Minibinder design review: the flagellar secretion chaperone FliS

The binder covers a largely helical surface of Psychromonas FliS, where leucine, isoleucine and aromatic side chains lie among polar and charged ones. It is a 66-residue minibinder with three helices, each of which touches the target. All structures and binding outcomes described here come from computation, not measurement.

Target sequence: MLMSKRPNNAYKKTQVEAQAAASTSIELIRMLHVKLSEEIDKISFHIERKNIELKATAAQKSMDILIALDSSLDLSSGNELINNLHRIYEYSIRQIYEASKNNDVAEINKLKPILQDIKEGWEGLSA

Starting binder sequence: QPTDEERVPNNPEVRTEVTELFDEVQKVADARGDDDEDDESETTPERFARKFRRYVKLAKKAVEAQ

Predicted structure:
């Protein structure tokens, strides 16, 4: 006998699902920002050690994470904060691409505090 | 150019929830006014990121005060 699904009170299940959905959305975005910070640190580390392949991998992962974050934004909403956040994610993608191409650690370091402030903004929404 | 499978799964529920949250943040920011920023000549990524963090904190503080 296998019990892979438990019966639920519809009332309790609905409440838990609503809380889980809201927490999951913001928590996913927060975790992407944590991973983004880690991959960005790897870019500068591998530039300094001249590990070209590992640098390129970290840069691509960073850009993929930013693309995923950008996909959470509904630009048709007309919300000015959403539009500006999209512009920050686009700017970040371009800056990572150029800094990785040019081995420019200084440009990577300029980007870190910008993305930290954005991450802290998202963390404020998850309370 | 990235494809859909290279992005976070396309989830309209996430986009809707994010939009609703940011609409609430915008309402709080508009209601309180932005008294400490008058320089409209240019918005840099650094300035926007700091404003975003601050506006979210103000919105959260206003909700928690209820």

Each variant is compared with the working design, the best binder up to that point, which is initially the starting sequence.

R50K edits a residue in the binder's third helix that only grazes target D117. Predicted engagement of the target persists about unchanged, and the edit is not kept. Lysine makes the same glancing contact, so swapping one positive side chain for another probably matters little here.

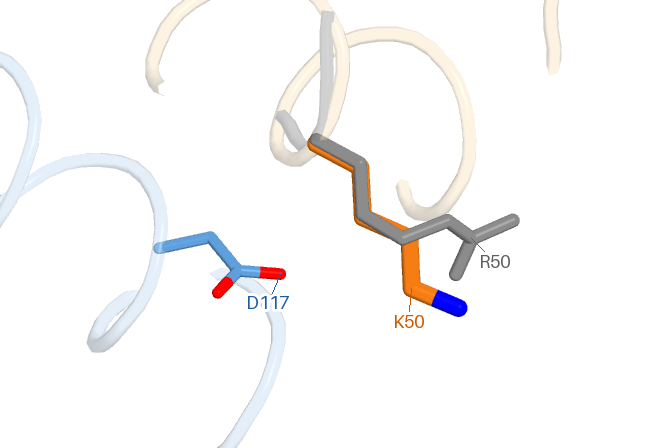
R50K beside target D117, with the old side chain in gray, the new one in orange and the target in blue. Each close-up shows one of several predicted models, with close polar atoms joined by dashes; the description keeps to bonds found in a majority of the models.

A49F replaces an alanine on the same helix that rests against target I114 and I118. Given this edit, the binder will likely bind worse, so alanine stays. The variant has no reliable modelled pose, but a reasonable inference is that the helix sits too close to these isoleucines to admit a ring.

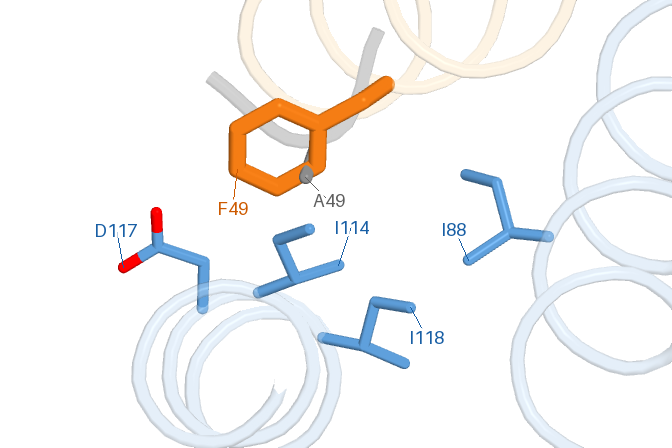
A49F among target I88, I114, D117 and I118.

V25P changes a valine in the binder's second helix that contacts target L81. The variant's predicted affinity decreases, and it is set aside. Its placement on the target is uncertain. Proline lacks the backbone amide hydrogen a helix uses, so it may disturb the helix as well as the valine's contact.

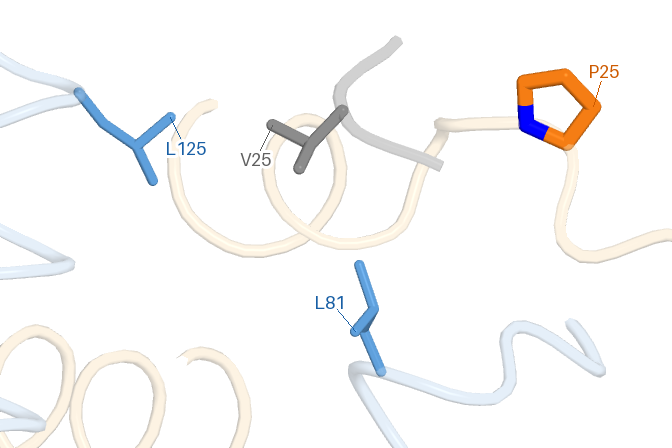
V25P near target L81 and L125, with the variant laid onto the earlier design's pose.

E64K reverses a charge near the binder's C-terminus, where glutamate just brushes target A127. When it is modelled, the complex is essentially unaffected, and the working design stands. Lysine finds no lasting partner, which suggests this position lies outside the useful interface.

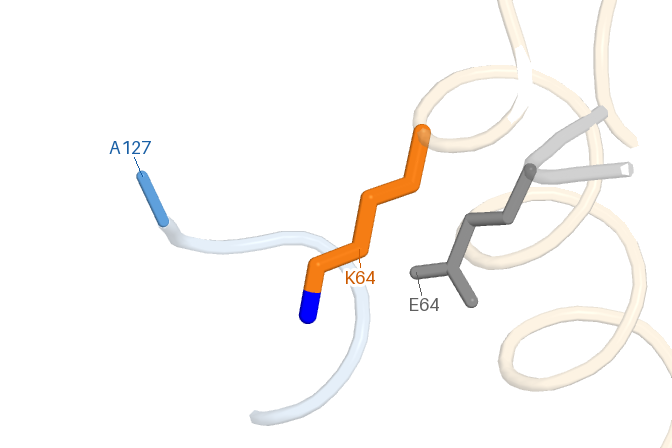
E64K near target A127.

F22Q replaces a second-helix ring that lies against target L81, I82, L85, W122 and L125, at a position whose backbone hydrogen-bonds to target N79. With glutamine in place, the binder is expected to bind worse, and phenylalanine is retained. No dependable pose emerges. A flexible, polar side chain is presumably a poor filling for so hydrophobic a pocket.

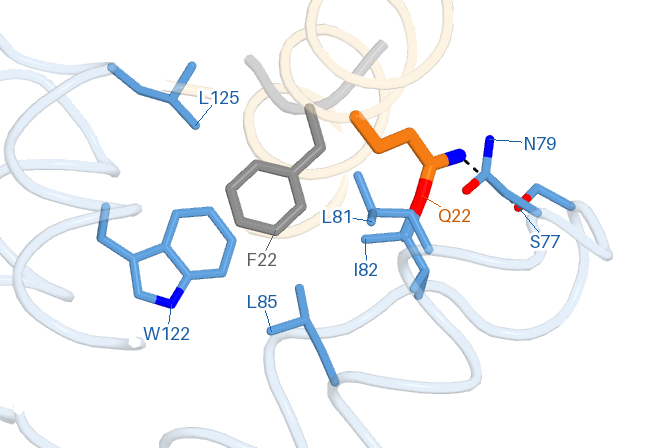
F22Q among target N79, L81, I82, L85, W122 and L125.

E46V changes a third-helix glutamate that leans on target I114. The edit leaves predicted binding about as it is and is not adopted. Valine touches the same isoleucine, so the contact seems to need only a few side-chain carbons, with or without a charge.

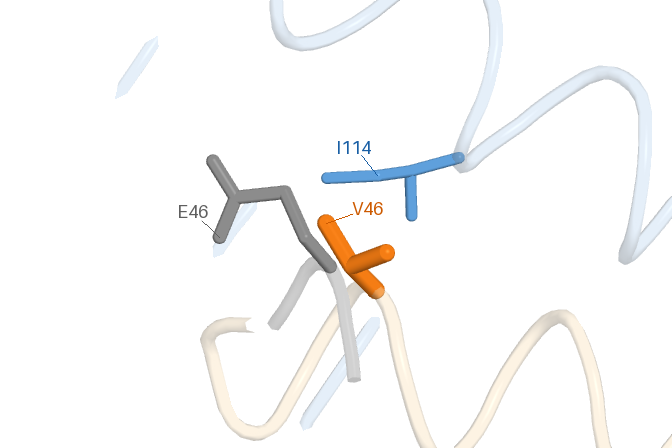
E46V beside target I114.

V18A shortens a second-helix side chain that meets target W122. Computed engagement of the target wanes, and valine stays. The variant cannot be placed with confidence, though alanine plausibly leaves a gap beside the tryptophan.

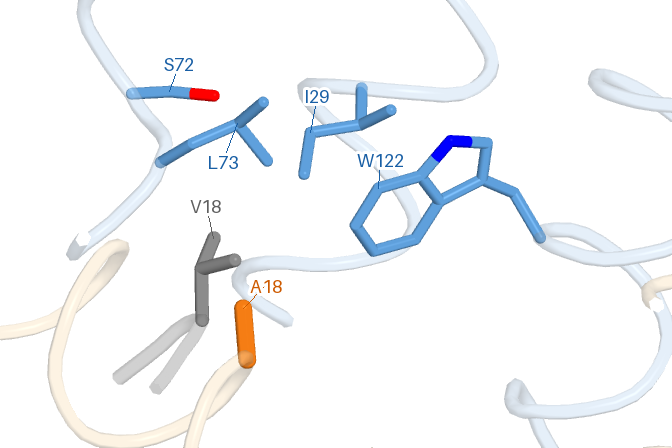
V18A with target I29, S72, L73 and W122.

P9A alters the loop between the binder's first two helices, where proline has no consistent contact with the target. Given this edit, the binder is predicted to bind far better, and the variant becomes the working design. Alanine settles against target A68. Elsewhere, binder D4, V8 and F52 gain contacts with target L32, I29 and W122, respectively, while binder R15 loses target L73 and D74. Changes this widespread suggest that removing proline's backbone constraint lets the helices seat better, adding to the small direct contact.

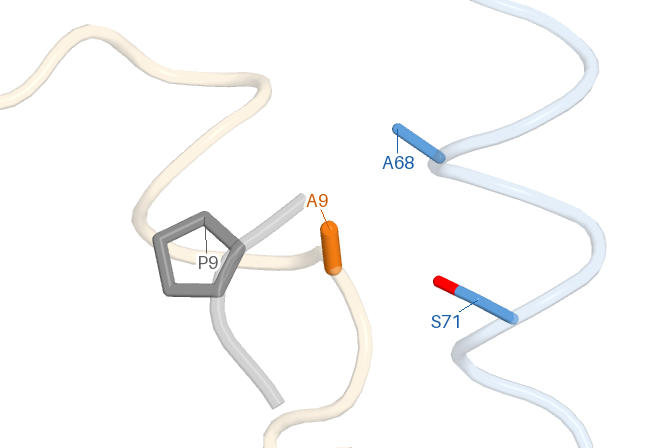
P9A near target A68 and S71, with the old binder laid onto the new pose.

E5Y replaces a glutamate in the binder's first helix that lies against target L32, I65 and A68. Predicted affinity decreases, so the edit is dropped. Tyrosine keeps target L32 and A68 but trades I65 for D64, and binder R15 regains target L73 and D74. The ring may fit this spot less well, or the negative charge may be missed near target K35; the contacts do not settle which.

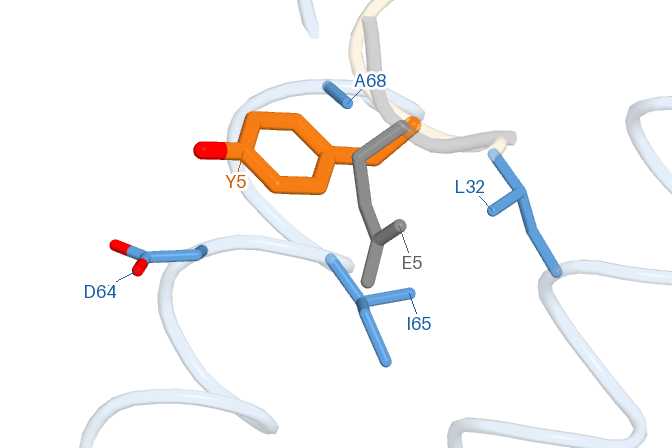
E5Y with target L32, D64, I65 and A68, with the old binder laid onto the new pose.

V14L and F48D come together. Binder V14, in the second helix, touches target S25 and S72, and binder F48, in the third, touches target N84 and I88. The modelled complex is about as stable as before, and neither edit is kept. Leucine additionally reaches target I29. Aspartate holds on to target I88, forms a salt bridge with R87 and hydrogen-bonds through its backbone to N84. Losses elsewhere, including the backbone hydrogen bond from binder N10 to target S71, may offset these gains.

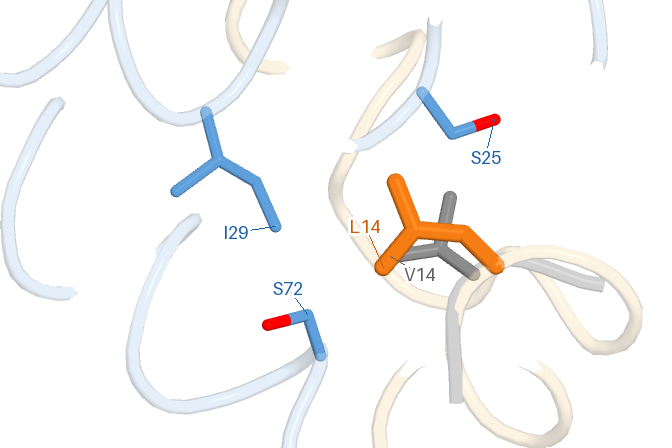
V14L with target S25, I29 and S72.

D4I is paired with F48Q. Binder D4, in the first helix, touches target L28 and L32 and forms a salt bridge with K35, while binder F48 rests on target N84 and I88. With both edits in place, the binder is expected to bind better, and both join P9A in the working design. Isoleucine gives up the salt bridge but adds target M31 to the two leucines. Glutamine keeps the ring's partners and adds a hydrogen bond from its backbone to target N84. A nonpolar residue on a nonpolar patch and an amide beside an asparagine are both sensible matches, but neither edit can be credited alone.

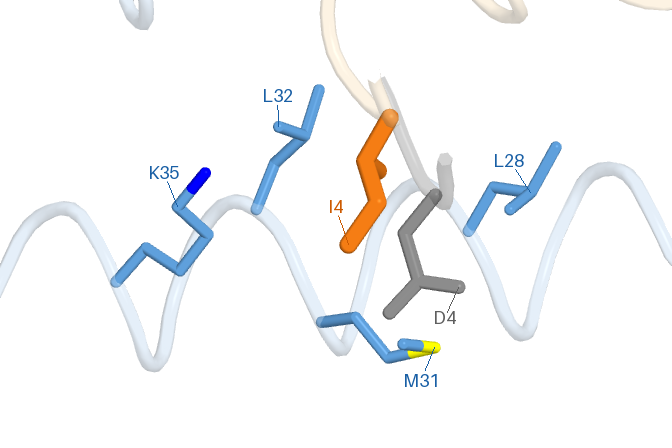
D4I with target L28, M31, L32 and K35.

I4W and V18F enlarge two binder side chains, the first lying on target L28, M31 and L32 and the second on W122. The pair leaves predicted binding roughly as it is and is not carried forward. Tryptophan covers the same patch as isoleucine, while phenylalanine keeps target W122 and extends to S25, I29 and S72. Binder V14 and E17 lose their packing against target S25, so the extra bulk may simply redistribute contact.

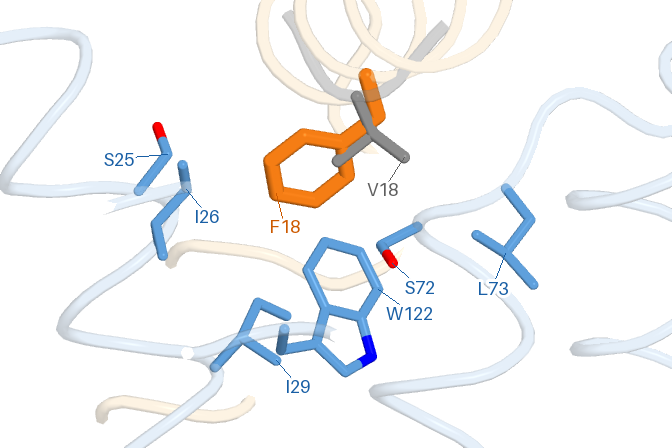
V18F among target S25, I26, I29, S72, L73 and W122.

I4A and Y55A trim the binder's isoleucine on target L28, M31 and L32 and its third-helix tyrosine on target L81. Predicted engagement persists at about the same level, and the working design is unchanged. Binder A4 retains only target L32, and binder A55 scarcely reaches L81. The lost packing carries no evident cost, which suggests that neither large side chain is essential and cautions against crediting isoleucine for the earlier gain.

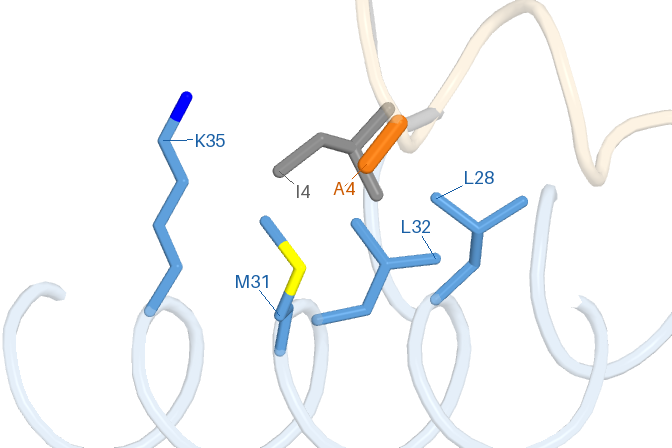
I4A with target L28, M31, L32 and K35.

A59Y changes a third-helix alanine that makes no regular contact with the target. Given tyrosine, the binder is predicted to bind better, and the edit enters the working design. The ring reaches target L125. Binder V56 and K60 also gain contact with target G124, and binder Q48 makes a side-chain hydrogen bond to target N84. The likely benefit is fuller coverage of the hydrophobic surface near the target's C-terminus.

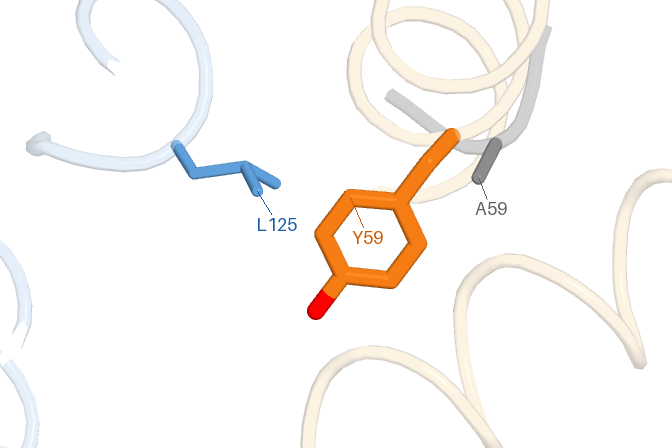
A59Y beside target L125.

I4E and K60R edit the binder residue on target L28, M31 and L32 and the one on target G124. Computed affinity is about maintained, and neither edit is taken up. Glutamate keeps isoleucine's partners, while arginine adds a hydrogen bond to the backbone of target G124 and a contact with A127. Meanwhile binder E5 loses target L32, A68 and a salt bridge with K35, and lies close to the like-charged target D64. Gains at one end of the binder may cancel losses at the other.

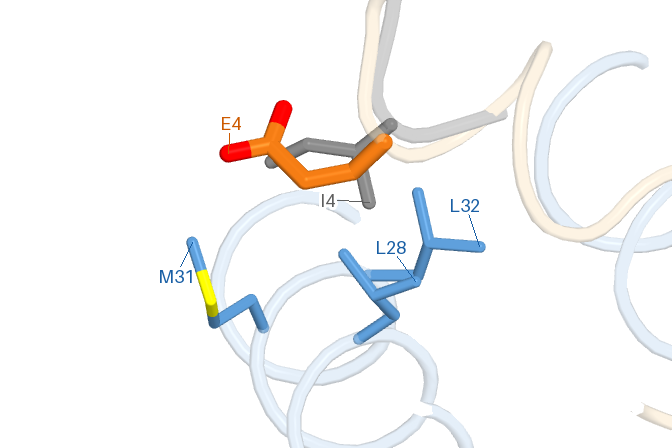
I4E with target L28, M31 and L32.

V25A shortens the second-helix valine that touches target L81. When it is modelled, the complex is destabilized, and valine stays. Alanine makes no sustained contact with the target. Since alanine suits a helix well, lost packing is the simplest explanation, and it may also contribute to the proline result at this position.

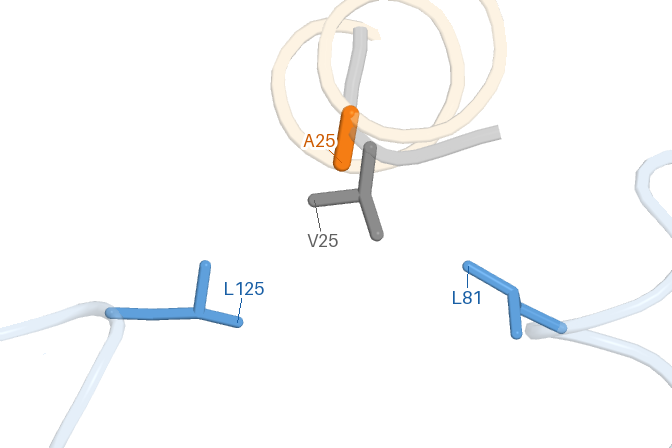
V25A near target L81 and L125.

The best design overall carries D4I, P9A, F48Q and A59Y. It is predicted to bind far better than the start, and its interface is modelled with confidence.

Final binder sequence: QPTIEERVANNPEVRTEVTELFDEVQKVADARGDDDEDDESETTPERQARKFRRYVKLYKKAVEAQ

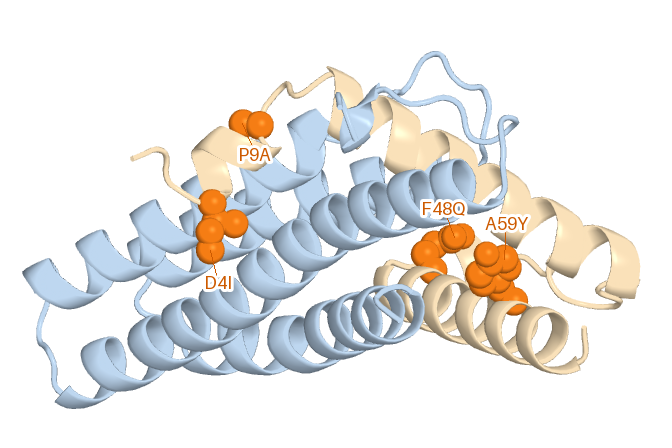
The whole final complex, with the target in pale blue, the binder in pale orange and the side chains that differ from the start as orange spheres.

The predictions favor a binder that covers the target's hydrophobic surface around L81, L85, W122 and L125. On the binder's second helix, that means phenylalanine at 22, valine at 25 and a nonpolar side chain at least as large as valine at 18. On the third, it means a small residue at 49 against target I114 and I118, and tyrosine at 59 to reach target L125. Binder F52 also packs broadly here, although no variant tests it. Alanine in place of proline at loop position 9 gives the largest predicted gain.

Around this core, the models favor glutamate over tyrosine at binder position 5, which in the final design pairs with target K35, and they accept a polar residue at 48 beside target N84. Binder position 4 tolerates varied side chains, at least in paired edits, and the changes tried at 46, 50 and 64 make little difference. The predictions argue against proline at 9 or 25, alanine at 18 or 25, a polar replacement for the ring at 22, and a bulky ring at 49.